# Shaping a nanobody against a protein arginine phosphatase

The surface covered by this nanobody lay on the low molecular weight protein arginine phosphatase of a Bacillota bacterium, where helices and loops brought aromatic side chains alongside many acidic and polar ones. Every structure and outcome below reflects a prediction model's reading of the interface, not a laboratory measurement.

Target: MRKILMVCTGNTCRSAMAAALFKKYAAERQIEVMVDSAGLHAFGSEPASPQAQTVMQEHGIDLSGHRSKQVDFDLLDQYDLILTMTQDHKRYILNLRPDLANKVFLIKEFAYQERQETNPLNEKMNKADSDVSDPFGQSVAVYHRTATELLQAIEAILDAWQ

Starting nanobody: QVQLVESGGGLVQPRGSLRLSCAASGFTLWPISMSWYRQAPGKEREMVSTIRSGGKRINYSDSVKGRFTISRDNAKNTVYLHMNSLKPEDTAVYYCNAKSFGLNPWGQGTQVTVSS

A model of the two together, with the target as the first chain:
């Protein structure tokens, strides 16, 4: 069974929602994966933000059991794929573990490349659009937009894996 | 070191068959869509076939559909292109590409020549 890690800063917003959405929609497609999440600067054992819990409930997902955890860089080898929310997250991981360059990707860029069925020349995603917006400290409406952004990327990835 | 190595090319008569291999090293193919491209002398590089990571979603260009078969073996970290009913028009250098991988790697290519 393939193991996937979603990474953001605090593991209470973006990566918590990304893991939950990925798990749900992979199961609906009968794609067997193990999805985990962690943060680069997590306090540990924090619940997902109330706004993330609210938005996930709208997707039929109970996120109340989520507890944040710090990325353990020595244990990253157990994952087959590591998906980060921003380019800075990716750079941070690869500065400490450059040997993992072949399995650490920015989620929106990874999804963009999987969406490209016929483009032979490796057309790149616009850099300004490649990060998942950070909703921290903002309204439920902002979290909803972040979740929509994540779901669009996740659906493209899962469709490629069918 | 990330590498893609194509092999299996050669000189073949019309209506003959060849199997091309693309061996990946330094990374795992599993999460990544893979493609074969070809470039004939004086022509632009063109897509031949694409296979998604699950191995079930496959696209072929119209010029090869029904004659070529792409496959992947994740255990061997290799992608194949089985070419049947070869025509002189199939003469080209064939390249493997790991499009979804962030390094945008191209293989060195393998020459296929279909003599008349």

In the first binding loop, CDR1, binder W30 rested against target R2, D80 and W161. CDR2 reached target E114, E117 and the C-terminal residues, while binder F101 in CDR3 met target A101, N102 and F105. Each round made substitutions in the best nanobody so far, called the template.

## CDR2 and the flanking loops

Round 1 combined R52->W, S53->W and G54->Y in CDR2 with G102->Y in CDR3, and predicted binding was reduced. Binder R52 had formed a salt bridge with target E117, and binder S53 a hydrogen bond with target W161. The variant could not be placed reliably. Lost charge pairing or crowding by the new rings may have contributed, but no substitution could be singled out.

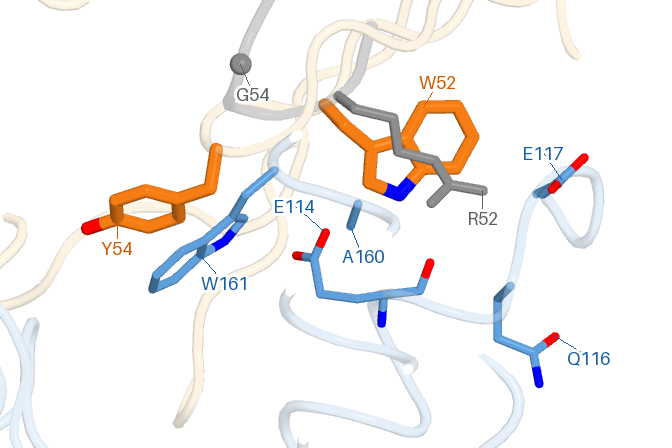
R52->W and G54->Y are overlaid on the template's pose near target E114, E117 and W161, with old side chains gray, new ones orange and target residues blue. The close-ups each come from a single predicted structure, whose polar contacts are dashed; the text counts only contacts that most of the models share.

Round 2 made L103->I in CDR3, which left predicted binding essentially unchanged. The isoleucine touched target N102, whereas leucine had lacked a consistent partner, but binder G26 and K99 lost hydrogen bonds to the target. Gains and losses may have cancelled, and the template kept leucine.

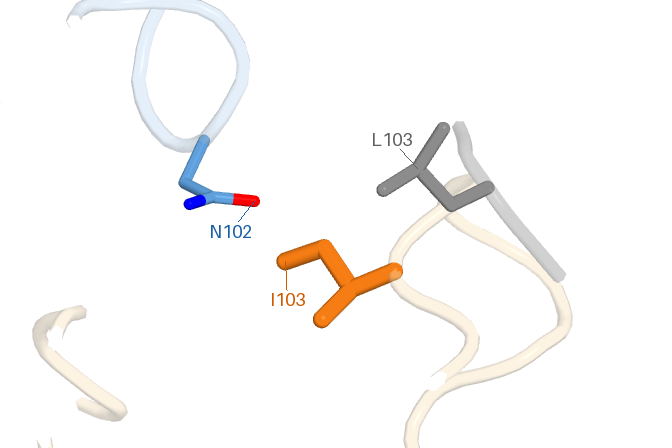
L103->I is shown beside target N102.

In round 3, T28->H in CDR1, S53->T and G54->K in CDR2, and G102->Y in CDR3 made the modelled interaction weaker. Of the original residues, only S53 had made a substantial contact, its bond to target W161. Threonine retains a hydroxyl but adds a methyl branch. Without a dependable pose, it was unclear whether that branch or the other enlargements mattered.

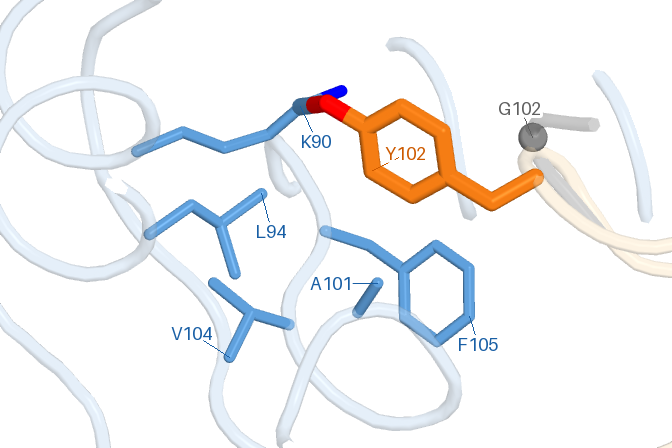
G102->Y is shown with target K90, L94, A101, V104 and F105.

G26->H in CDR1, tried in round 4, was predicted to be tolerated but was not kept. Both residues bonded to target N102 through their own backbone, which probably explains why the side chain mattered little.

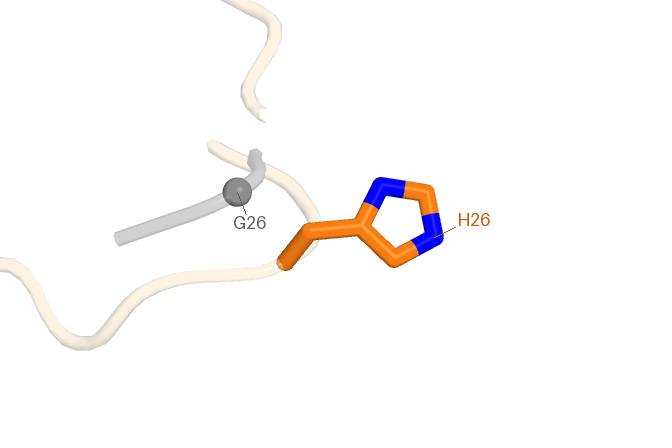
G26->H is shown with no target residue near enough to draw.

Round 5 tested S53->I alone in CDR2, and it was predicted to be damaging. Isoleucine cannot reproduce serine's side-chain hydrogen bond to target W161, and it needs more room. Its placement was uncertain, but the result suggested a preference for a small polar residue here.

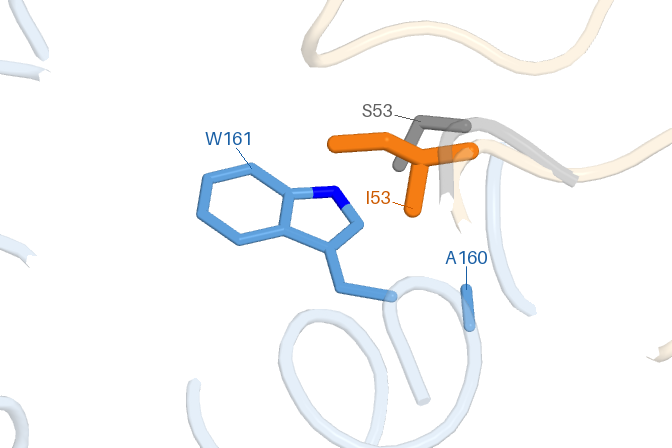
S53->I is shown near target A160 and W161.

## Where CDR1 and CDR3 met the target

Round 6 brought T28->I and P31->L in CDR1 together with S100->G and G102->W in CDR3. The modelled interaction got weaker. Binder S100 had hydrogen-bonded to target E114, and binder P31 had grazed target L81, F110, E114 and W161. Removing the hydroxyl or exchanging proline and glycine residues could have disturbed the loops, though no trustworthy pose emerged to confirm this.

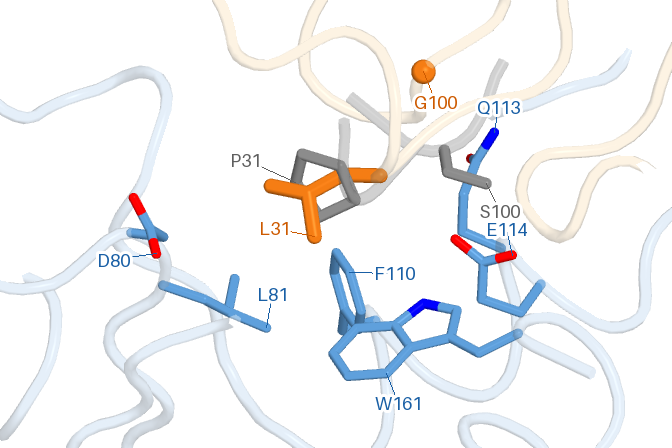
P31->L and S100->G are shown with target L81, F110, Q113, E114 and W161.

With F27->W in CDR1, round 7 left predicted binding about unchanged, and the starting design remained the template. Phenylalanine had leaned on target N102. Another aromatic ring might do the same, but the variant's pose was too uncertain to tell.

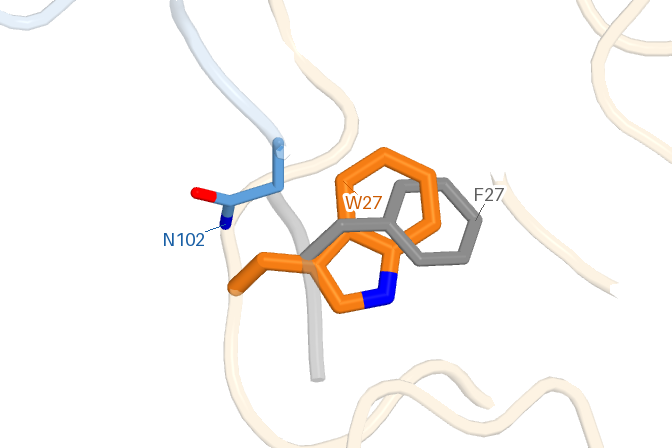
F27->W is shown next to target N102.

Round 8 made S100->N in CDR3, and predicted binding improved. Serine's bond to target E114 gave way to packing against target F110 and Q113, while binder G54 gained a backbone-to-backbone hydrogen bond with target A160. The longer amide side chain may have fitted this helical surface better. This variant became the template.

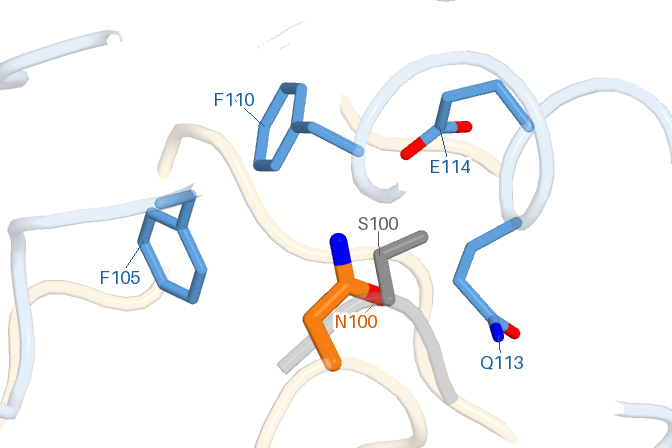
S100->N is shown among target F105, F110, Q113 and E114.

Round 9 combined I32->W in CDR1, K56->N and R57->N in CDR2, and K99->M in CDR3, a set predicted to be tolerated. The nanobody shifted, and tryptophan extended isoleucine's contact with target F105 to F110 and Q113. The asparagines bonded to the backbone of target Q162 and D159, residues their predecessors had rested against. Methionine exchanged lysine's contact with target P120 for E114, Q116 and N119. However, binder G26 and F27 let go of target N102, perhaps offsetting these gains, and the set was not carried forward.

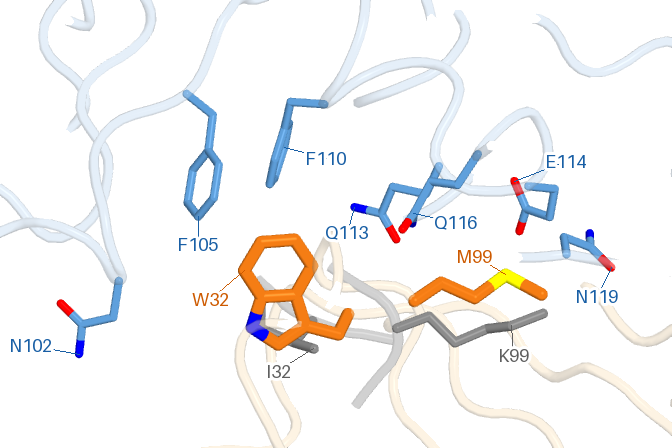
K99->M and I32->W are shown with target F105, F110, Q113, E114, Q116 and N119.

In round 10, S33->Y in CDR1 came with K99->N, N100->S and G102->N in CDR3, and the modelled interaction got stronger. The pose moved here too. Binder S33 had bonded to target E114, whereas tyrosine lay along target Q113, N119, P120 and L121 and bonded to the backbone of T118 and N119. A ring tipped with a hydroxyl can suit such a loop, offering both packing surface and a polar group.

In CDR3, position 99 moved from target P120 to L121, and the restored serine touched target F105 rather than F110 and Q113. Binder N102, replacing a glycine with no lasting contact, bonded to target K90 and the backbone of target A101 and V104. All four substitutions entered the template, with the credit shared. Round 8's substitution was thereby undone, suggesting that the best residue at a position may depend on its neighbours and the pose.

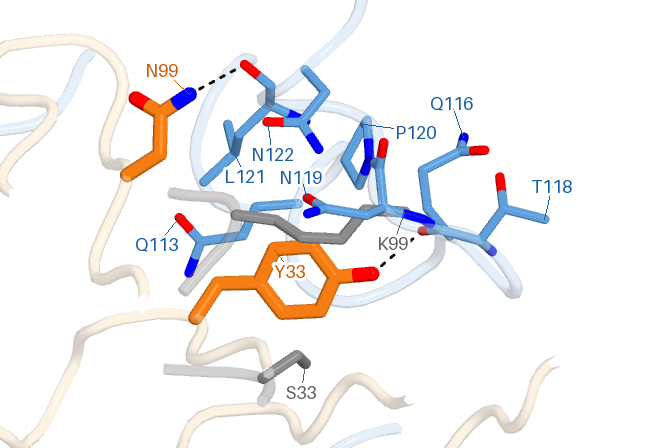
S33->Y and K99->N are shown with target Q113, T118, N119, P120 and L121.

## The patch around target W161

Round 11 made W30->F in CDR1, and predicted binding improved greatly. Phenylalanine kept tryptophan's contacts with target R2, D80 and W161 but gave up L81. Elsewhere, binder T28 gained a hydrogen bond to target N102 and binder Y33 one to the backbone of target Q116, while CDR2 lost some contact with target Q116 and E117. The smaller ring may have let CDR1 settle more closely, although these modest changes do not fully explain so large a gain. The template now carried F30.

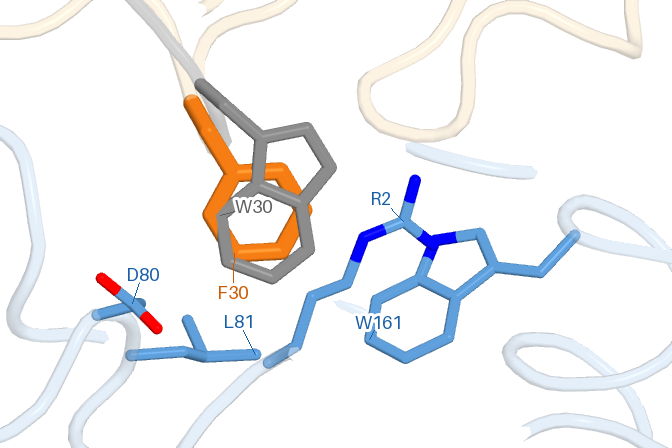
W30->F is shown against target R2, D80, L81 and W161.

Round 12 joined F30->Y in CDR1 and K56->E in CDR2 with N99->F and F101->K in CDR3, which was predicted to be severely damaging. No reliable pose was obtained, so only the old contacts offered clues. Tyrosine added a hydroxyl to the ring beside target D80, and glutamate reversed a charge next to target W161 and Q162. Binder N99 had bonded to target N119 and the L121 backbone, while binder F101 had nestled against target E109, Y112 and M125. Losing the amide or the ring could also have been costly.

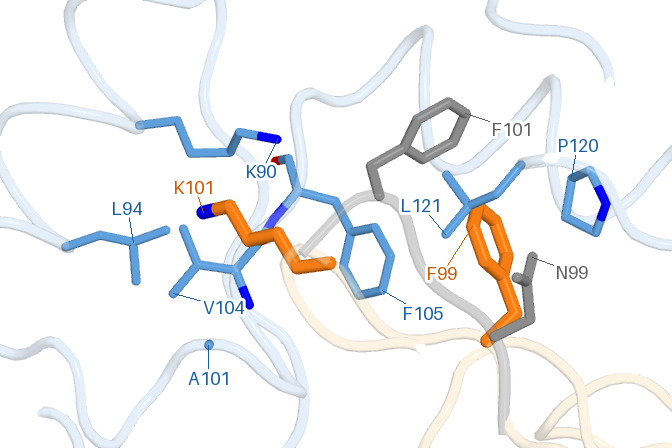
N99->F and F101->K are overlaid on the template's pose, with target K90, A101, F105, P120 and L121.

## CDR1 along the target's polar loops

F27->T in CDR1 made the modelled interaction much weaker in round 13. Phenylalanine had lain against target N102, and the threonine variant had no well-defined placement. Since tryptophan had been tolerated on an earlier template, a large aromatic group may be needed to cover that residue or to support the shape of CDR1.

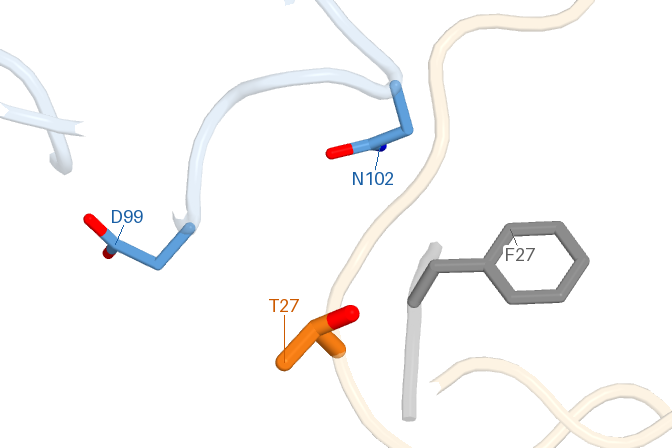
F27->T is overlaid on the template's pose near target D99 and N102.

Round 14 tried Y33->H in CDR1, and predicted binding was sharply reduced. Histidine still touched target Q113 and N119, but lost tyrosine's other packing and its hydrogen bonds to the backbone of target Q116, E117 and T118. The shorter side chain probably could not span the loop. This single substitution showed tyrosine's importance in the model, which round 10 had not isolated.

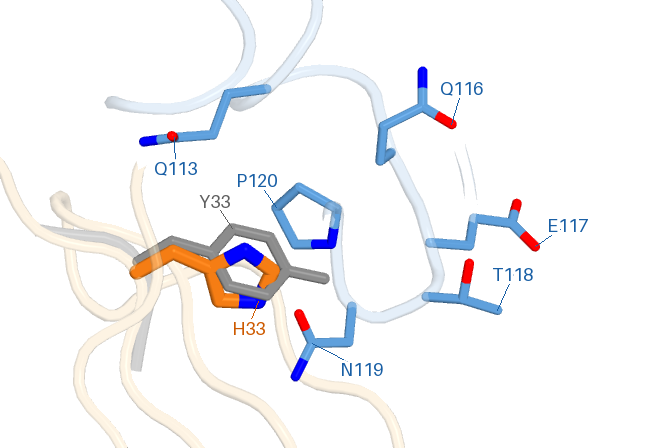
Y33->H is shown with target Q113 and the stretch from Q116 to P120.

In round 15, T28->N in CDR1 was predicted to be tolerated, and the template kept threonine. The binder's backbone bond to target N102 survived while the side-chain bond disappeared, suggesting that the latter contributed little.

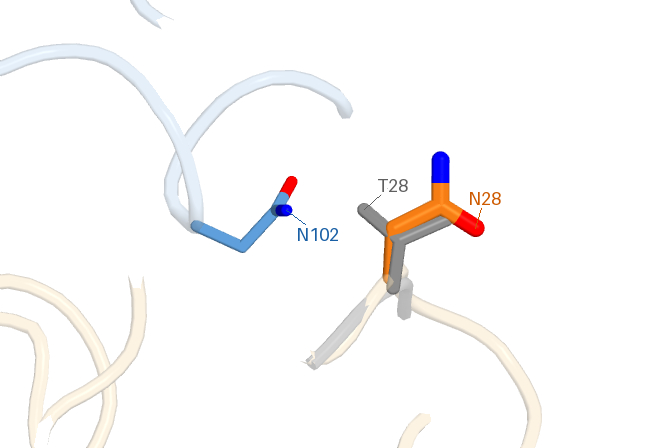
T28->N is shown alongside target N102.

## The interface as a whole

The best design came from round 11 and differed from the start by W30->F, S33->Y, K99->N and G102->N. Its predicted binding was greatly improved, and its interface was modelled with confidence.

Final nanobody: QVQLVESGGGLVQPRGSLRLSCAASGFTLFPIYMSWYRQAPGKEREMVSTIRSGGKRINYSDSVKGRFTISRDNAKNTVYLHMNSLKPEDTAVYYCNANSFNLNPWGQGTQVTVSS

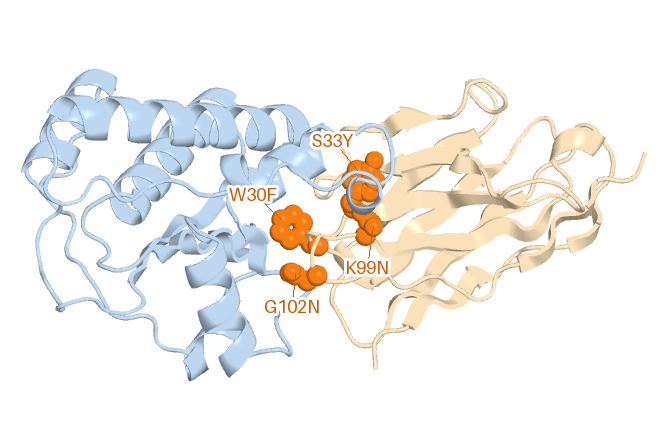
The whole final complex is shown with the target pale blue, the binder pale orange and side chains that differ from the start as orange spheres.

For this target, the predictions favored three aromatic residues in the binder's CDR1: a large ring at 27 against target N102, phenylalanine at 30 against target R2, D80 and W161, and tyrosine at 33 along the target loop from Q116 to P120. In CDR2 they favored a small hydrogen-bonding serine at 53, beside target E114 and W161. Arginine at binder position 52, asparagines at 99 and 102, and phenylalanine at 101 also carried the interface, though these were tested only in combinations.

Binder positions 26, 28 and 103 each accepted the single substitution tried. The predictions argued against shrinking residues 27 or 33, returning to tryptophan at 30, placing a bulky hydrophobic group at 53, or loading CDR2 and position 102 with large rings all at once.